# Designing a minibinder against a DUF1670 domain-containing protein

The target was a DUF1670 domain-containing protein from Bacillota, or possibly one domain of it.

Target sequence: MNQVFRKHGAPGLYHDIGPSISHKAWIVSIYLEYKTYSEIARTTRHSTTSIKRYIMDFARVVLCIQKGLSLTETAHIAGISERLAREYAGLYLRYNTPEHAERLQDLITKASRNVAGQEQKGGLAVS

Starting binder, 82 residues: SEEERVFDRMRNLINKIKRAIERGGFTEEEYQETMSYFLSEAEDVGRRFAKFRGKAAVEALRLYVEIEELMGEFERKYLASQ

The binder met the target mainly through its second and third helices and the loop between them. One part of the site spanned target Gly68 to Glu73 and offered backbone hydrogen bonds around the nonpolar Leu71. A second lay on the target helix bearing Arg86, Ala89, Gly90, Leu93 and Arg94, and a third on the target loop containing Gly18 and Pro19.

All structures and binding outcomes here were predicted by computation, and none was measured. Each variant was made from, and compared with, the best design so far, called the template.

1. Changing methionine 35 to isoleucine, glycine 46 to aspartate and phenylalanine 49 to leucine, all in helix 2, made predicted binding much weaker. Binder Phe49 had packed against target Leu71 and Arg86, whereas leucine only grazed Leu71. The new aspartate paired with target Arg86, but the binder shifted and its Glu43 and Tyr64 lost their bonds to that arginine. No single substitution could be blamed.

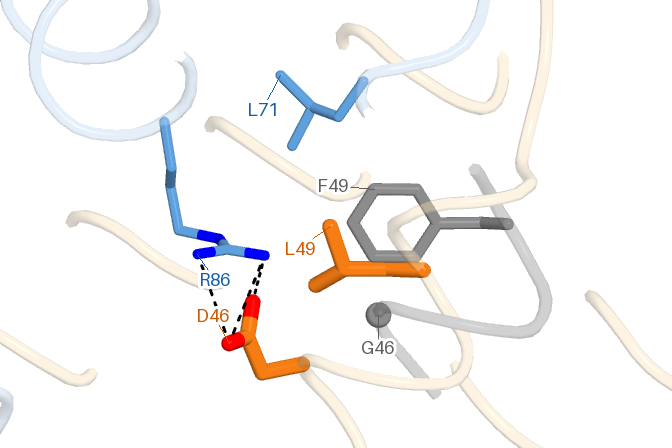
Phenylalanine 49 to leucine and glycine 46 to aspartate, with old side chains gray, new ones orange, and target Leu71 and Arg86 blue. Here and below, any dashes link polar atoms that lie close in one sampled model; the text counts only contacts that most of the models share.

2. Alanine 50 to isoleucine, in helix 2, weakened predicted binding. The backbone hydrogen bonds to target Leu71 and Thr72 survived, and isoleucine added packing against Leu71. The binder moved, however, suggesting that the branched side chain was awkward to accommodate.

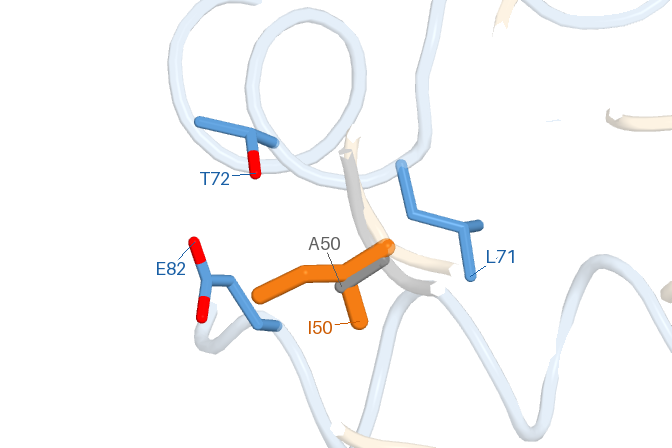
Alanine 50 to isoleucine beside target Leu71, Thr72 and Glu82.

3. With methionine 35 to lysine, predicted binding was weaker. Methionine had made no consistent contact, and lysine merely brushed target Asp16 and Ile17 without forming a salt bridge. These contacts left the decline unexplained.

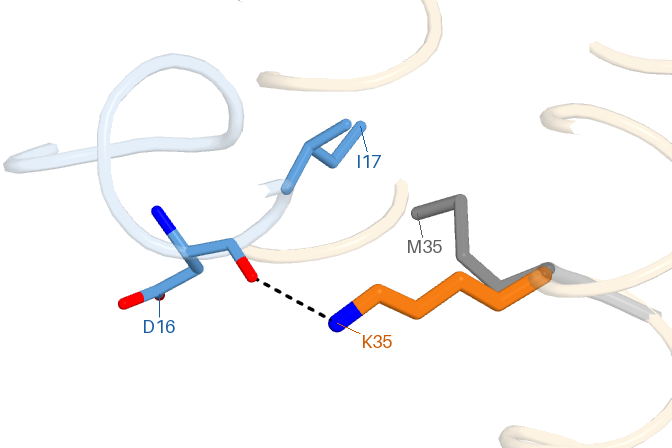
Methionine 35 to lysine near target Asp16 and Ile17, with the old binder overlaid on the new pose.

4. Leucine 39 to glutamine, in helix 2, gave stronger predicted binding. Leucine had rested against target Gly18 and Pro19, while the polar glutamine scarcely reached Pro19, so the contacts offered no clear reason for the gain. This variant became the template.

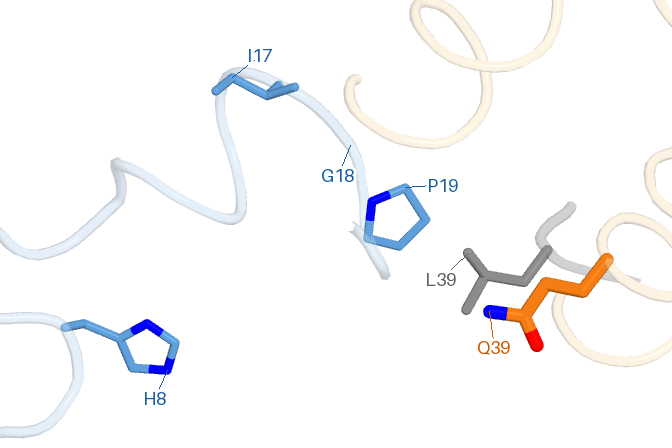
Leucine 39 to glutamine beside target Ile17, Gly18 and Pro19.

5. Leucine 61 to arginine and valine 65 to histidine, both in helix 3, left predicted binding far weaker. The leucine had contacted target Ala89, and the valine target Gly90, Leu93 and Arg94. The variant could not be placed reliably, perhaps because charged or polar groups suited this largely nonpolar patch poorly.

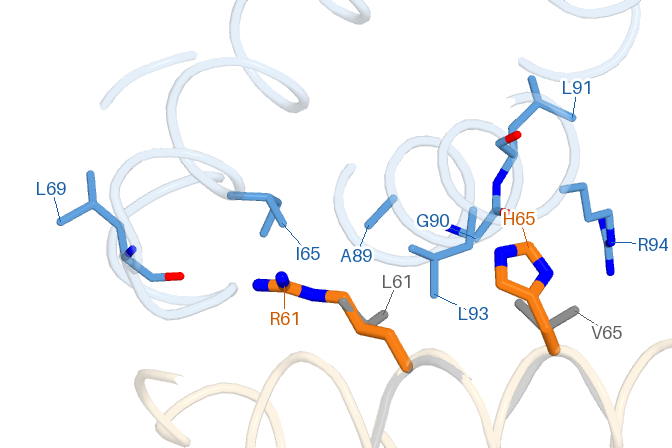
Leucine 61 to arginine and valine 65 to histidine, overlaid on the template pose near target Ala89, Gly90, Leu93 and Arg94.

6. Combining leucine 61 to tyrosine with arginine 76 to glutamine, further along helix 3, greatly weakened predicted binding. Tyrosine reached beyond target Ala89 to Ile65, Leu71 and Leu93, and hydrogen-bonded to the Leu71 backbone. Binder Phe49 lost its hold on that leucine, so the rings may have competed for space. Binder position 76 traded a faint contact with target Asp16 for one with Arg6.

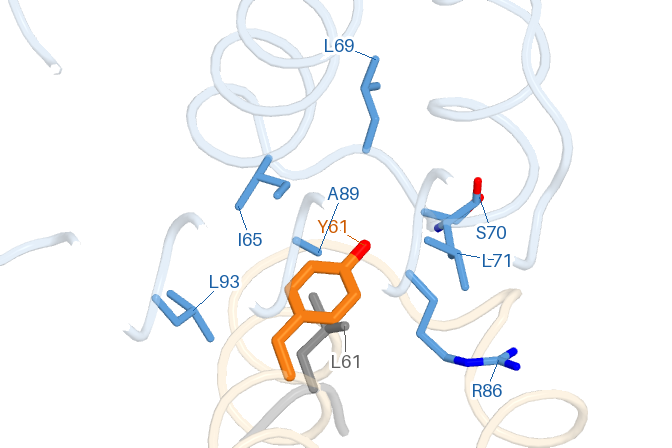
Leucine 61 to tyrosine among target Ile65, Leu71, Ala89 and Leu93.

7. Phenylalanine 52 to histidine, in the loop, together with leucine 61 to aspartate produced much weaker predicted binding. No dependable arrangement of the complex emerged. The phenylalanine had only skimmed target Leu69, Ser70 and Leu71, making the charge introduced beside target Ala89 the likelier cause.

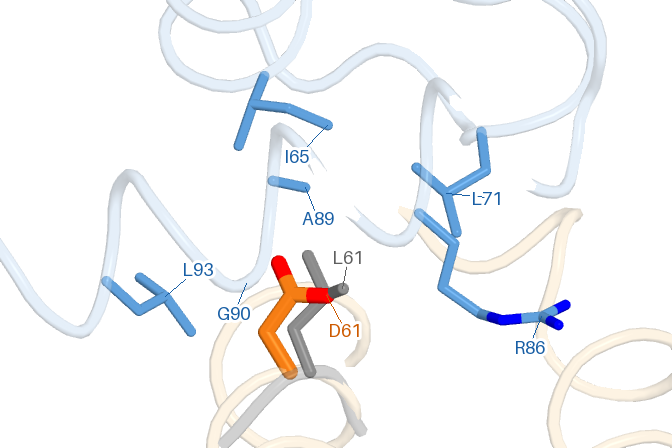
Leucine 61 to aspartate, overlaid on the template pose near target Leu71, Ala89 and Leu93.

8. For alanine 50 to proline, glycine 54 to methionine and leucine 61 to tyrosine, predicted binding was far weaker. The binder's placement became uncertain. Its Ala50 and Gly54 had made backbone hydrogen bonds, the former to target Leu71 and Thr72, the latter to target Gly68. Proline lacks an amide hydrogen and methionine cannot adopt every glycine conformation, so either might have disrupted this pairing, although the tyrosine beside target Ala89 was also suspect.

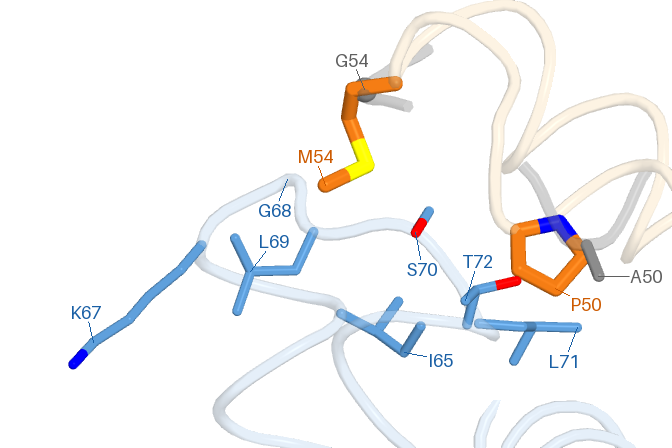
Alanine 50 to proline and glycine 54 to methionine, overlaid on the template pose near target Gly68, Leu71 and Thr72.

9. The loop substitution arginine 53 to histidine weakened predicted binding sharply. Packing against target Ser70 persisted, but the salt bridge to target Glu73 became a hydrogen bond. Since histidine is mostly uncharged at neutral pH, the positive charge probably mattered.

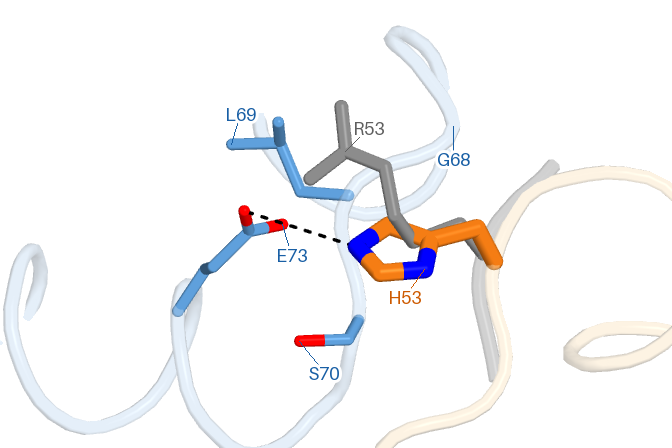
Arginine 53 to histidine beside target Ser70 and Glu73.

10. Tyrosine 64 to aspartate and glutamate 75 to glutamine, both in helix 3, strengthened predicted binding. Tyrosine had packed against and hydrogen-bonded to target Arg86, whereas aspartate formed a salt bridge with it. Glutamine loosened the contact with target Pro19. Binder Ala42 gained a backbone hydrogen bond to target Arg86, and binder Leu61 reached target Leu71. Charge pairing plausibly helped, though neither substitution was tested alone. Both entered the template.

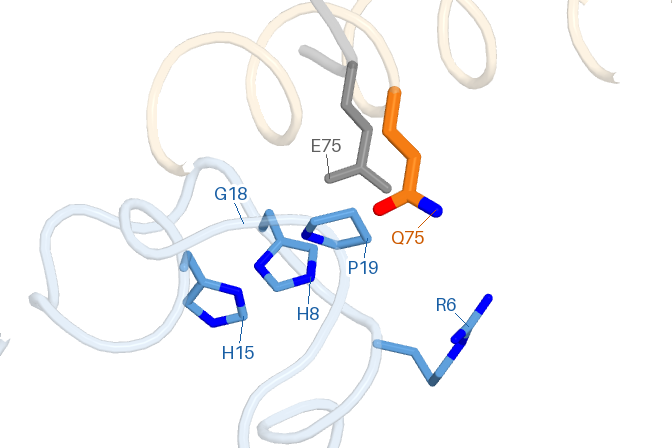
Glutamate 75 to glutamine near target Arg6, His15 and Pro19.

11. Glutamate 43 to aspartate, in helix 2, left predicted binding essentially unchanged. Both acids formed a salt bridge with target Arg83, which apparently tolerated either length.

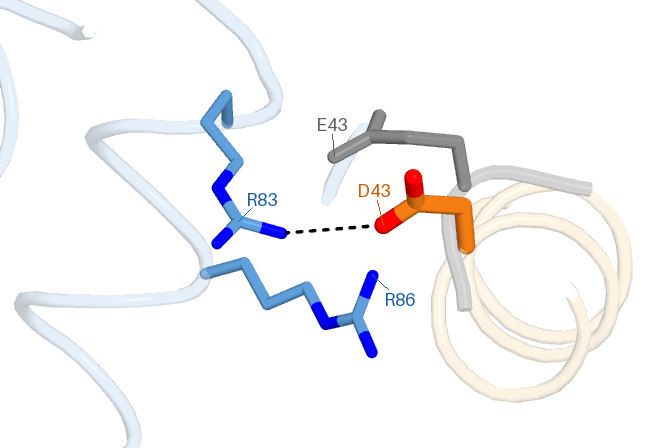
Glutamate 43 to aspartate beside target Arg83 and Arg86.

12. When alanine 50 to tryptophan accompanied glutamate 68 to aspartate, in helix 3, predicted binding became much weaker. Tryptophan kept the backbone bonds and packed against target Leu71 and Glu82. Binder position 68 exchanged a marginal contact with target Arg83 for packing against His15 and a salt bridge to Arg94. Yet the binder shifted and its Phe49 left target Arg86, possibly displaced by the bulky indole.

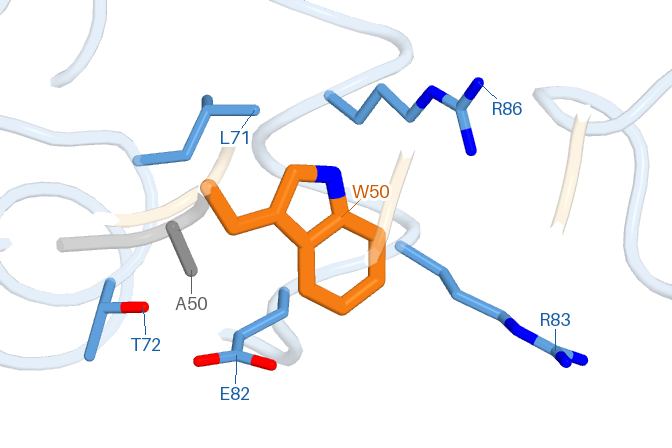
Alanine 50 to tryptophan near target Leu71, Thr72, Glu82 and Arg86.

13. A variant carrying alanine 50 to asparagine, phenylalanine 52 to lysine and glutamine 75 to tyrosine was predicted to bind far more weakly. Asparagine added a hydrogen bond to target Glu82, lysine remained peripheral, and tyrosine lay against target Gly18 and Pro19. Losses elsewhere may have outweighed these gains: binder Ala42 and Phe49 let go of target Arg86, and binder Val65 of target Arg94.

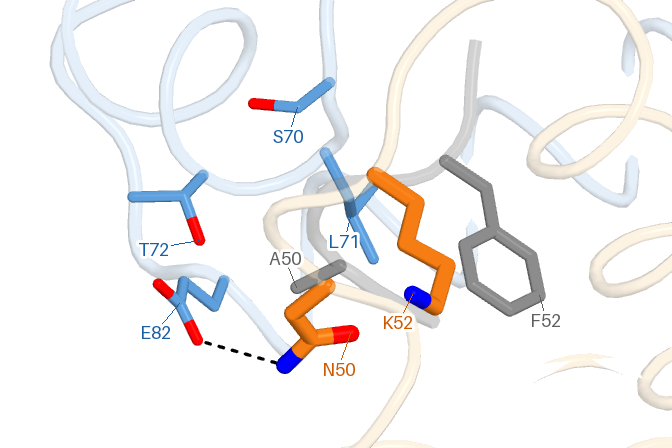
Alanine 50 to asparagine and phenylalanine 52 to lysine near target Ser70, Leu71 and Glu82.

14. Arginine 53 to asparagine, leucine 61 to lysine and glutamine 75 to leucine made predicted binding much weaker. The complex could not be modelled with confidence. Likely causes were removal of the charge facing target Glu73 and addition of one beside target Ile65, Leu71 and Ala89. The glutamine had hardly touched target Pro19.

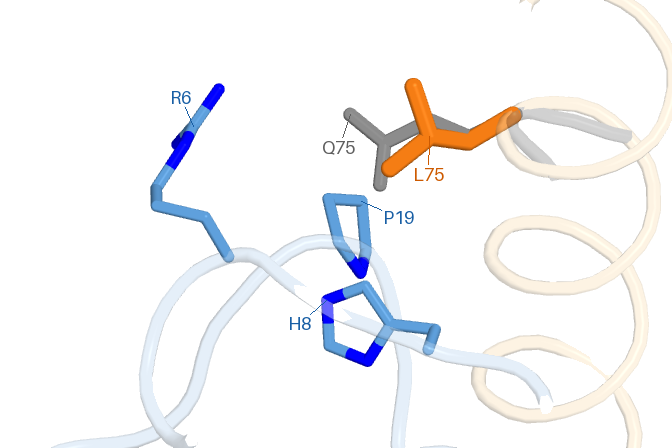
Glutamine 75 to leucine, overlaid on the template pose near target Arg6, His8 and Pro19.

15. After arginine 53 to lysine, predicted binding stayed about the same. Lysine retained the salt bridge to target Glu73 and packed against target Ser70. Set beside the histidine result, this suggested that charge mattered more than the particular basic group.

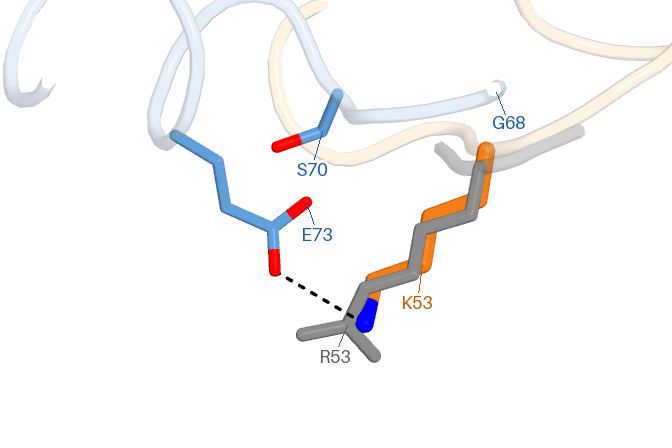
Arginine 53 to lysine beside target Gly68, Ser70 and Glu73.

16. Valine 58 to isoleucine and glutamine 75 to glutamate, both in helix 3, made no appreciable difference to predicted binding. Isoleucine grazed target Ile65 as well as Leu93, and glutamate replaced a slight contact with target Pro19 by a hydrogen bond to His15. The binder shifted, and neither substitution was kept.

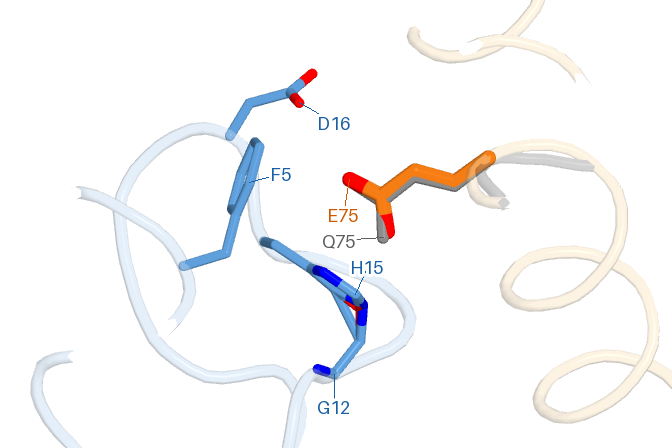
Glutamine 75 to glutamate near target His15 and Asp16, with the old binder overlaid on the new pose.

17. Together, glutamate 43 to tyrosine, arginine 62 to isoleucine and aspartate 64 to glutamate gave far weaker predicted binding. No reliable placement was found. Tyrosine removed the charge paired with target Arg83, and the longer acid may have fitted target Arg86 less well. Binder Arg62, in helix 3, had only brushed target Leu93. The effects could not be separated.

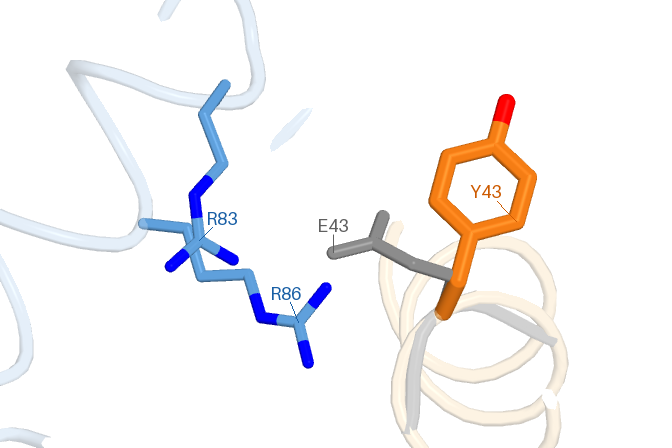
Glutamate 43 to tyrosine, overlaid on the template pose near target Arg83 and Arg86.

18. With glutamine 39 to isoleucine, glutamate 43 to aspartate and alanine 57 to leucine, predicted binding was stronger. Isoleucine packed against target Ile17 and Gly18, where glutamine had only skimmed Pro19. In helix 3, leucine reached target Ser70 and Leu71, where alanine had made no lasting contact. Binder Met35 gained packing against target Gly18, and binder Leu61 exchanged target Leu71 for Leu93. The aspartate still paired with target Arg83 and had been neutral alone, so one or both nonpolar substitutions probably supplied the gain. All three were kept.

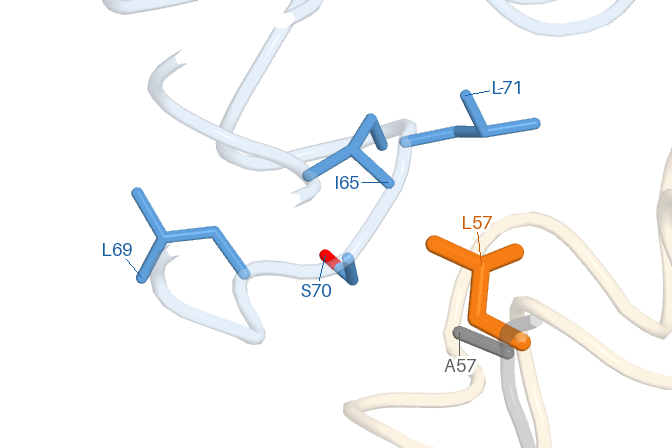
Alanine 57 to leucine beside target Ile65, Ser70 and Leu71.

Variant 18 was the best overall, with a confidently modelled interface and much stronger predicted binding than the starting design. Its new residues were Ile39, Asp43, Leu57, Asp64 and Gln75.

Final binder: SEEERVFDRMRNLINKIKRAIERGGFTEEEYQETMSYFISEADDVGRRFAKFRGKALVEALRLDVEIEELMGEFQRKYLASQ

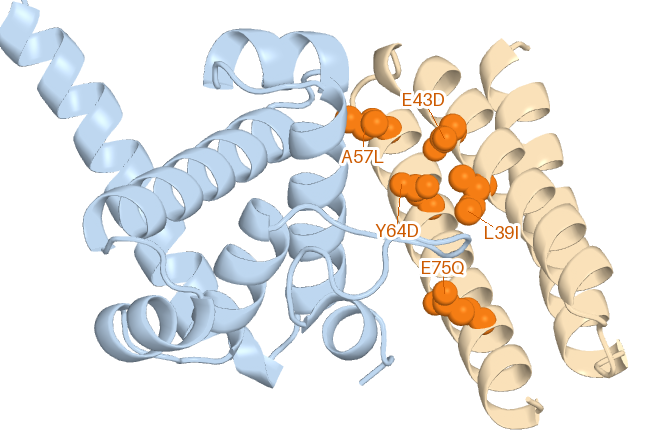
The final complex, with the target pale blue, the binder pale orange and side chains differing from the start as orange spheres.

The predictions favored keeping binder Ala50 and Gly54 small, with their backbones bonded to target Leu71, Thr72 and Gly68, and keeping the aromatic binder Phe49 against target Leu71 and Arg86. They also favored complementary charges: arginine or lysine at binder position 53 for target Glu73, either acid at 43 for target Arg83, and aspartate at 64 for target Arg86. Aliphatic side chains completed the interface, with binder Leu57 against target Leu71, binder Leu61 and Val65 along the target helix, and binder Met35 and Ile39 at the target loop, although glutamine had outperformed leucine at 39.

The changes to avoid, according to the predictions, were lysine at binder position 35, larger residues at 50, loss of positive charge at 53, and charged or aromatic residues at 61, though that position was never changed alone. Added contacts were no guarantee of stronger predicted binding, especially when binder Phe49 lost its packing in exchange.